Substitutions in a minibinder against methylated-DNA--protein-cysteine methyltransferase

Target, a DNA repair protein from Microbacteriaceae: MTTPDSALDPALDSAIDPVALRRLESPIGRIEVVGDGTAIISLAIEHEGALPHDELDERPDEVTSRAVAQLEEYFAGHRHDFDLPVALPGTVFQQAVWEQLVELEWGEVISYGELGHATGRASAGRAVGGAVGANPIPIIVPCHRVLASDGRITGYSAGEGIATKSWLLAHEGVAHKLPRPAA

Starting minibinder, 94 residues: SEELEDKLYELFKKKFGKVVIKILKEENFEDFFFFFLGEIEESEDRRQDFLDIVNDPGDEKNRKKFKRFMSRLLRRFKGYPPSEEELEELLKLL

Computed backbone of the complex, before any changes:
Amino acid sequence: MTTPDSALDPALDSAIDPVALRRLESPIGRIEVVGDGTAIISLAIEHEGALPHDELDERPDEVTSRAVAQLEEYFAGHRHDFDLPVALPGTVFQQAVWEQLVELEWGEVISYGELGHATGRASAGRAVGGAVGANPIPIIVPCHRVLASDGRITGYSAGEGIATKSWLLAHEGVAHKLPRPAA
Amino acid sequence: SEELEDKLYELFKKKFGKVVIKILKEENFEDFFFFFLGEIEESEDRRQDFLDIVNDPGDEKNRKKFKRFMSRLLRRFKGYPPSEEELEELLKLL
Repeated sequence: MTTPDSALDPALDSAIDPVALRRLESPIGRIEVVGDGTAIISLAIEHEGALPHDELDERPDEVTSRAVAQLEEYFAGHRHDFDLPVALPGTVFQQAVWEQLVELEWGEVISYGELGHATGRASAGRAVGGAVGANPIPIIVPCHRVLASDGRITGYSAGEGIATKSWLLAHEGVAHKLPRPAA
Repeated sequence: SEELEDKLYELFKKKFGKVVIKILKEENFEDFFFFFLGEIEESEDRRQDFLDIVNDPGDEKNRKKFKRFMSRLLRRFKGYPPSEEELEELLKLL
């Protein structure tokens, strides 16, 4: 057992069932929310019909039930921010990036370069992209609000990828550009 | 250094890119590589495991380490585990 391979390690996750687990329907597919009893620790968006813990029954608790309620309000257009305890286990740099993302409000965007500057790594845009893509709690920690400096989507690791990110941005009223097609 | 990172990126892409891009889609590959690199750089244990794997890729224990390692990182990056078939394809490239 090592500290760097903590609670979100996929190999260790298969040996440790979620303490709390809820699912909901949404316009972008089913969503799974996992809690540790005191905080939300992960959110997954259905990819090709699957969620990570589809074989398990739901295990509701107060925190995950609040998360489901707030997500339903968000998708209905009635909620623009989340009031939920989150735990973001990761490297020091990853945590710094995610903490900046938490500060983004509905309708706000940041570029990869701006995010790099805010985390003290102005020249490390590629490392910033890696941290953004590894966000364990998408939507609630709004990694979809990170765009290239010209307003272009460059990728999205959750759900159905770029289509999911574009939907979330459009839902929030944010103008954005899709990746350029191959020439 | 950035020069070293660019070399590692190109080597990683040449060796594993076809299968990793199939799993993640091309648009996510660069972000995954830099996530992978960050995980290696932060942990002495993960760094040593990766060195053991590259220095003796035919060893059965190292092949199991590689499979576990890539499964862990792909799951952390995209939120759900890769299939056993996808992991076996990666293992063949080792």

The site combines target helices bearing Gln94, Arg126 and the small residues Gly129, Gly130, Gly133 and Ala134 with loops around His47, Thr91 and Tyr156. Binder helix 1 offers acidic side chains to Arg126, helix 2 lies across the glycine-rich surface, and helix 4 and the following loop reach the target's N-terminal stretch, Ser157 and Pro52. All structures and effects here come from computation, not experiment. Each candidate is made from the best design so far, called the parent sequence, and compared with it.

Candidate 1. Two changes are made to the binder: Glu27 to Gln and Arg72 to Lys. The predicted outcome for binding is a decline. In the parent, Glu27 rests against target Gly155 and Ile162, and Arg72 forms a salt bridge with target Asp9. Both substitutions are conservative, yet the candidate cannot be placed reliably on the target, and neither can be singled out.

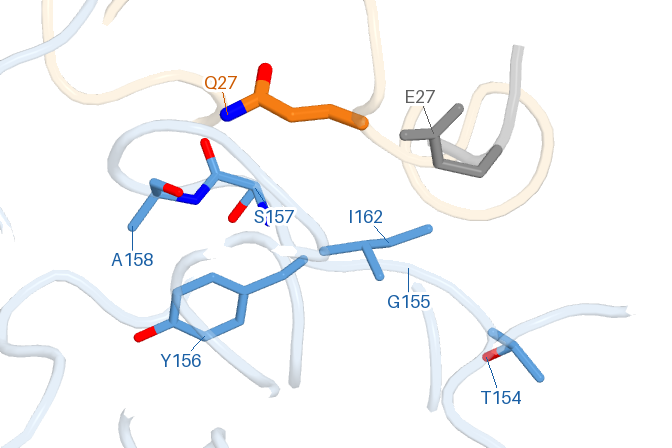
Glu27 to Gln, overlaid on the parent's pose, with the old side chain gray, the new one orange, and target residues including Gly155 and Ile162 blue. Each close-up shows one of several predicted models, with close polar atoms joined by dashes; the text counts only contacts that most of the models share.

Candidate 2. Tyr80 to His is predicted to make the binder bind much worse. Tyr80 hydrogen-bonds to target His47 and lies against it and Pro52. The shorter histidine may fail to reproduce these contacts in this parent, but its placement is uncertain.

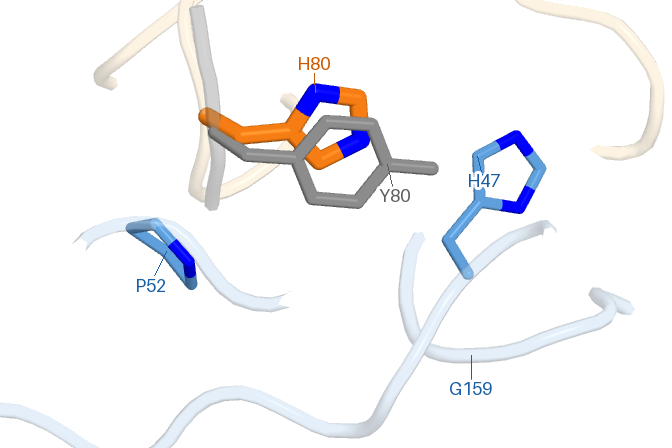
Tyr80 to His, overlaid on the parent's pose beside target His47 and Pro52.

Candidate 3. In brief, the prediction for Arg76 to Met is much worse. Arg76 touches target Pro10, and methionine keeps a long side chain while giving up the charge and hydrogen-bond donors. These may matter, although no dependable pose emerges to show how.

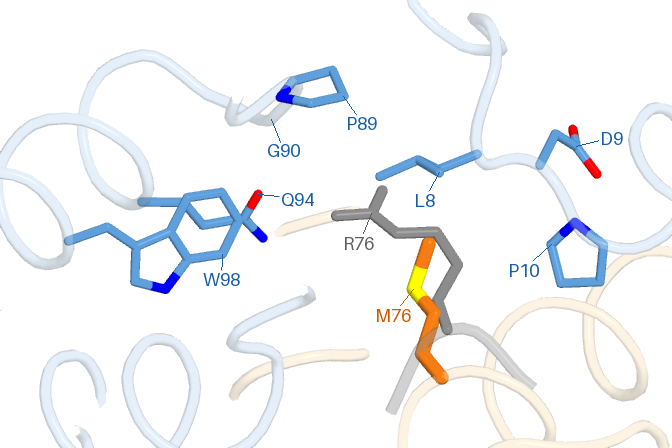
Arg76 to Met, overlaid on the parent's pose near target Pro10, Pro89 and Gln94.

Candidate 4. Glu39 to Phe with Arg75 to Ile appears strongly detrimental to modelled binding. The original residues hydrogen-bond to target Gln94 and His53, respectively. Neither hydrophobic side chain can do so, a plausible cost, though the new complex is too uncertain to inspect.

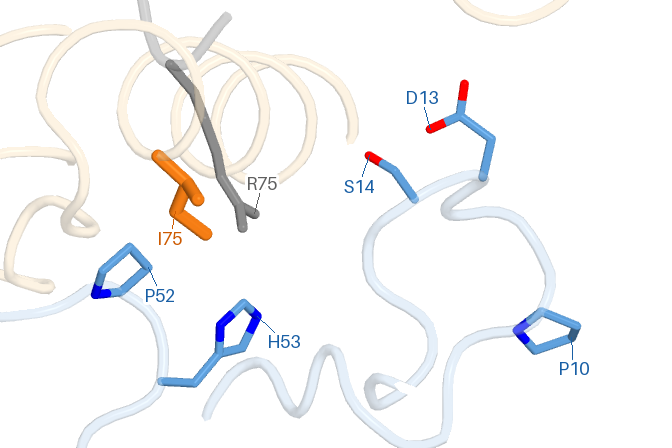
Arg75 to Ile, with target Pro52 and His53.

Candidate 5. What is modelled here is Phe34 to Trp with Arg72 to Tyr, and it appears to impair binding severely. In the parent, Phe34 leans on target Arg126 and Arg72 pairs with target Asp9. Extra bulk or the lost charge could be responsible; without a trustworthy pose, the question stays open.

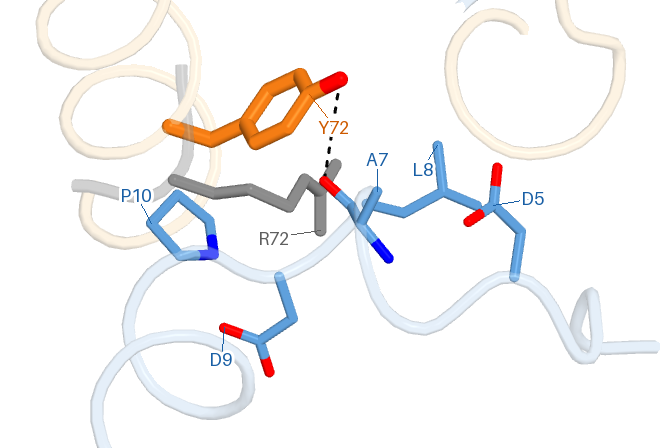
Arg72 to Tyr, with target Leu8, Asp9 and Pro10.

Candidate 6. The Asn28 to Met variant is predicted to bind far more tightly than the parent sequence. Asn28 hydrogen-bonds to the backbone of target Tyr156, whereas Met28 lies along Gly155, Tyr156 and Ser157. Covering this loop with a flexible nonpolar chain seems worth more here than the hydrogen bond. The binder also shifts: its Lys25 meets target Glu160 and Gly161, its Glu30 leaves Arg126, and its Phe77 leaves Ser157. This candidate becomes the parent sequence.

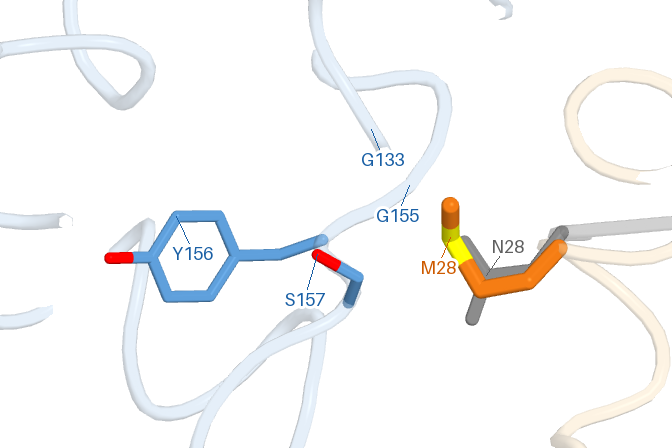
Asn28 to Met, with target Gly155, Tyr156 and Ser157.

Candidate 7. The binder receives Met28 to Asn and Asp31 to Asn. The computed result is a decline in binding. Position 28 trades its broad loop contact for the earlier bond to target Tyr156, and binder Lys25 loses its contacts. Asn31 touches target Gly129 as Asp31 does. The reversal at 28 is a plausible cause, but the lost charge may contribute.

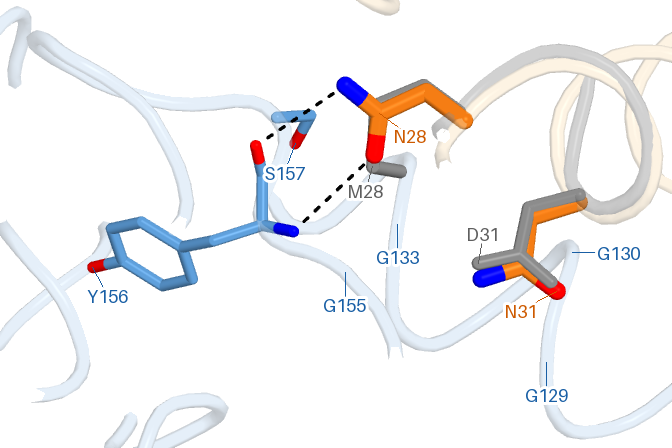
Met28 to Asn and Asp31 to Asn, with target Gly129 and Tyr156.

Candidate 8. Tyr80 to His, now alongside Met28, makes predicted binding much worse. Tyrosine rests on target Pro52 in this parent, while histidine only grazes His47 and Pro52, suggesting that the smaller ring falls short. Elsewhere, binder Glu2 and Glu5 lose salt bridges to target Arg126, although Glu30 gains one and Phe34 reaches target Ala127.

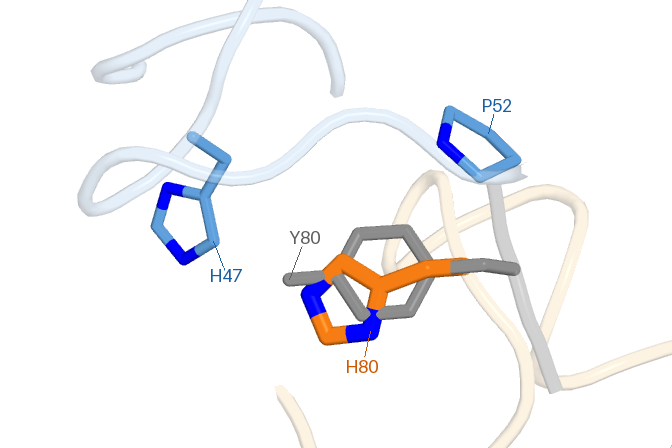
Tyr80 to His, with target His47 and Pro52.

Candidate 9. For Asp31 to Glu with Glu42 to Asp, the computed verdict is much worse. Both keep their charge and their respective target partners, Gly129 and Thr91. Binder Arg68 and Arg72 gain contacts near the target's N-terminus, while Lys25 loses target Glu160. Side-chain length may matter, but the contacts do not explain so large a drop.

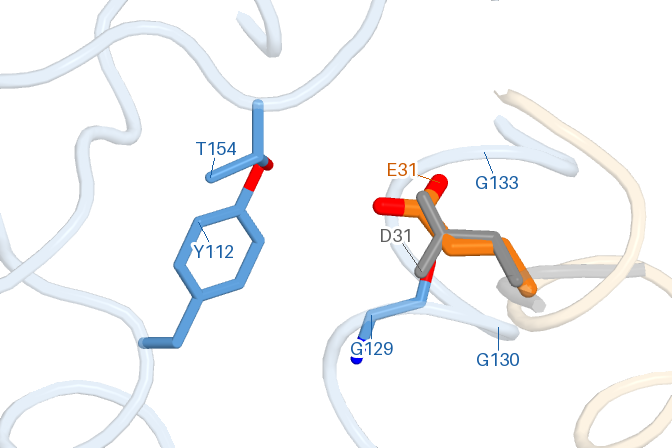
Asp31 to Glu, with target Gly129, Gly130 and Gly133.

Candidate 10. Glu2 to Tyr with Glu39 to Ser appears highly detrimental to predicted binding. The parent's Glu2 forms a salt bridge with target Arg126, and its Glu39 hydrogen-bonds to target Gln94. Tyrosine lacks the charge and serine probably lacks the reach, though the candidate's position on the target is unresolved.

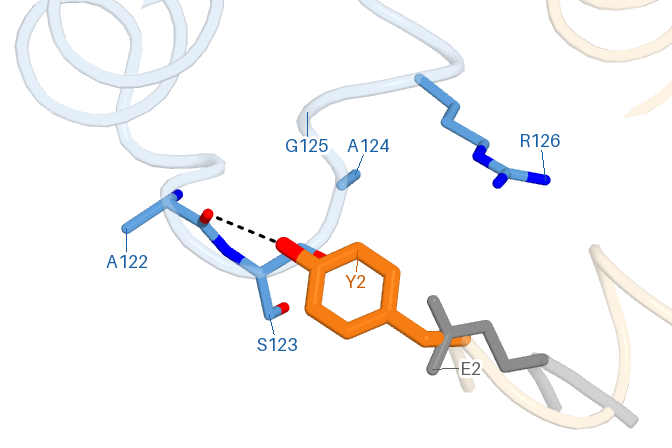
Glu2 to Tyr, with target Gly125 and Arg126.

Candidate 11. This model carries Arg72 to Asn and Arg76 to Tyr, which appear to weaken binding greatly. Arg72 has no stable partner in this parent, but Arg76 hydrogen-bonds to the backbone of target Pro89 and Ala134. Suspicion therefore falls on position 76, without an isolated change or a reliable pose to confirm it.

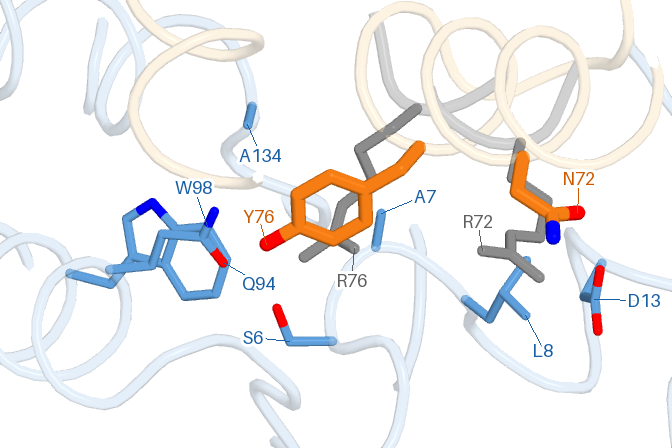
Arg76 to Tyr and Arg72 to Asn, overlaid on the parent's pose near target Leu8, Gln94 and Ala134.

Candidate 12. The variant with Phe35 to Tyr and Leu73 to Gln is expected to bind far less tightly than the parent sequence. Either ring at 35 covers target Gly130 and Ala134, and neither residue at 73 engages the target steadily. Binder Lys25 loses its contacts, while Arg76 gains target Leu12. A buried hydroxyl or disturbed packing within the binder could be costly, but the contacts settle neither.

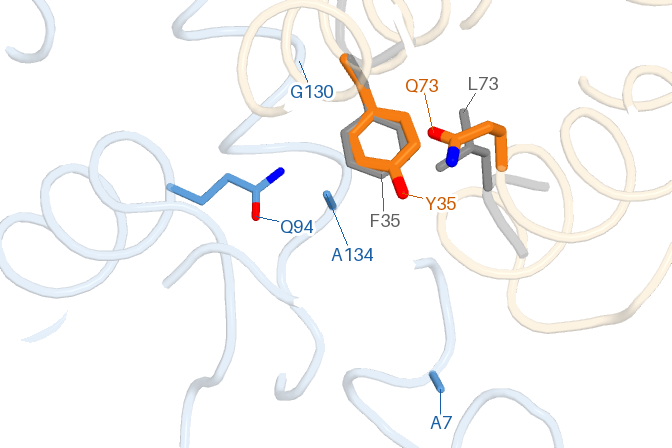
Phe35 to Tyr and Leu73 to Gln, with target Gly130 and Ala134.

Candidate 13. One change is made: Glu39 to Ala. The predicted outcome is a steep decline in binding. Alanine cannot keep the side-chain hydrogen bond to target Gln94, and no convincing complex emerges. This isolates position 39 and suggests that its polar contact matters, consistent with candidates 4 and 10.

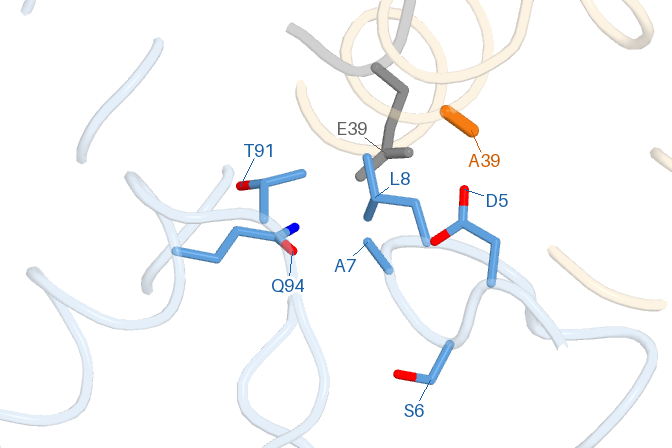
Glu39 to Ala, with target Thr91 and Gln94.

Candidate 14. Lys78 to Arg with Tyr80 to His is predicted to make the binder bind better. Lys78 has no lasting contact, and Arg78 only brushes target His47 and Ser157. His80, however, nestles against target His47, Leu51 and Pro52, where tyrosine meets only Pro52. Binder Arg76 gains a hydrogen bond to target Gln94, and Phe77 recovers its packing and backbone bond with target Ser157, although Lys25 loses its contacts. Since His80 alone fares badly in the same parent, Arg78 may help the loop settle differently. Both substitutions join Met28 in the parent sequence.

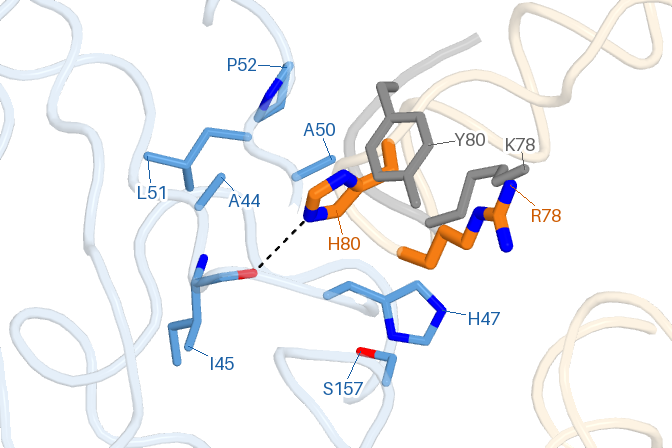
Tyr80 to His and Lys78 to Arg, with target His47, Leu51, Pro52 and Ser157.

Candidate 15. Summed up, the prediction for Asp45 to Glu with Arg76 to Met is much worse. Asp45 scarcely reaches target Ser6, whereas Arg76 donates a hydrogen bond to target Gln94 that methionine cannot. The new pose is uncertain, but candidate 3 also points toward position 76.

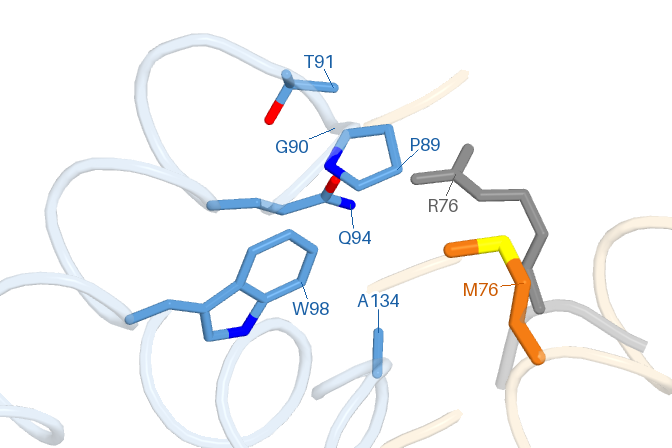
Arg76 to Met, overlaid on the parent's pose near target Gln94 and Trp98.

Candidate 16. Met28 to Asn with Asp31 to Asn appears detrimental to modelled binding. Asn28 again replaces the loop packing with a bond to the backbone of target Tyr156. Asn31 adds a bond to the backbone of target Gly129, and binder Glu27 gains target Gly155, but these additions apparently do not compensate.

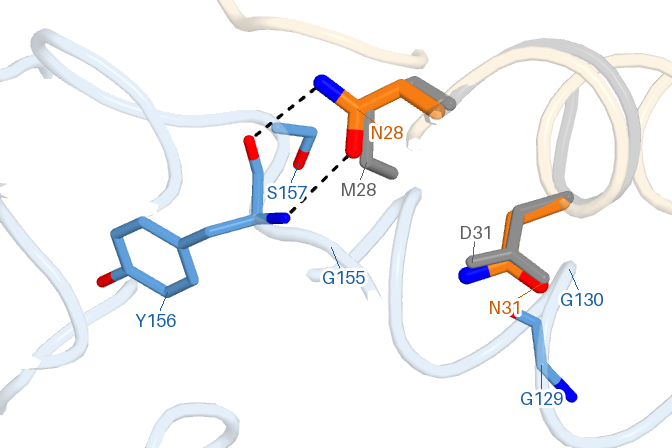
Met28 to Asn and Asp31 to Asn, with target Gly129, Gly155 and Tyr156.

Candidate 17. Modelled alone, Asp31 to Asn appears to impair binding sharply. Both residues sit against target Gly129, so the contacts offer no explanation; the negative charge may be useful near target Arg126. The loss exceeds that of candidate 16, suggesting that the effects at 28 and 31 are not additive.

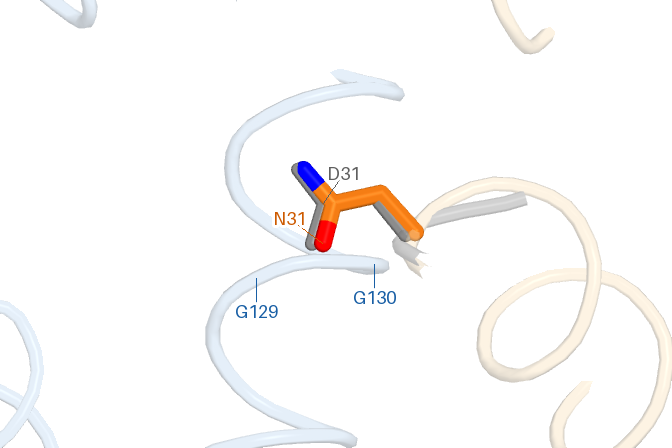
Asp31 to Asn, with target Gly129 and Gly130.

Candidate 18. With Glu42 to Pro and Arg68 to Val, the complex is predicted to be far less tight than the parent's. Glu42 contacts target Thr91, and Arg68 contacts target Leu8. Proline may distort helix 2 and valine may be too short, but no reliable structure distinguishes these possibilities.

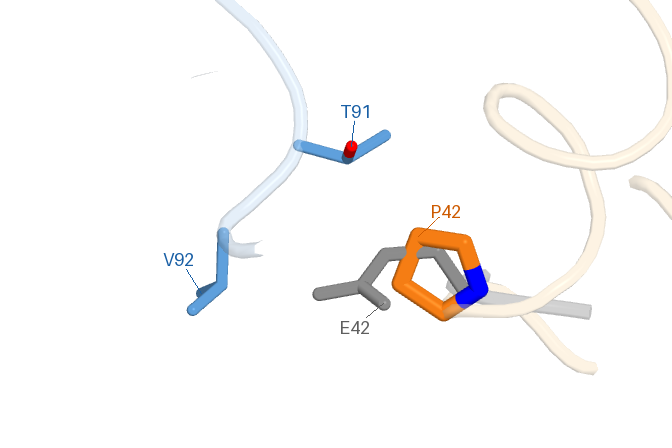
Glu42 to Pro, overlaid on the parent's pose beside target Thr91 and Val92.

The best design is candidate 14, carrying Asn28 to Met, Lys78 to Arg and Tyr80 to His: SEELEDKLYELFKKKFGKVVIKILKEEMFEDFFFFFLGEIEESEDRRQDFLDIVNDPGDEKNRKKFKRFMSRLLRRFRGHPPSEEELEELLKLL

Its interface is modelled with confidence, and its predicted binding is far better than that of the starting design.

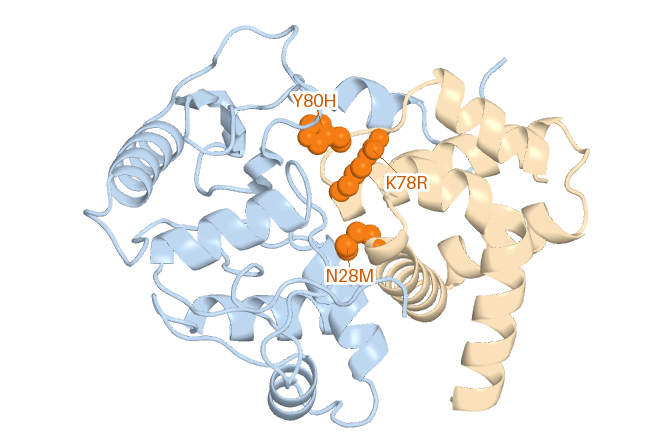
The final complex, with the target pale blue, the binder pale orange, and binder Met28, Arg78 and His80 as orange spheres.

Against this target, the predictions favor a flexible nonpolar methionine at binder position 28 along target Gly155 to Ser157, aspartate at 31 against Gly129, and the long polar side chains of Glu39 and Arg76 bonded to Gln94. Histidine at 80, against target His47, Leu51 and Pro52, is favored only alongside Arg78; otherwise tyrosine does better. The best model also surrounds target Arg126 with binder Glu2, Glu5, Asp6 and Phe34, and lays Phe35 over target Gly130 and Ala134, though none of these is tested alone. The predictions argue against neutralizing Asp31, making 39 or 76 nonpolar, or assuming that a conservative substitution is harmless.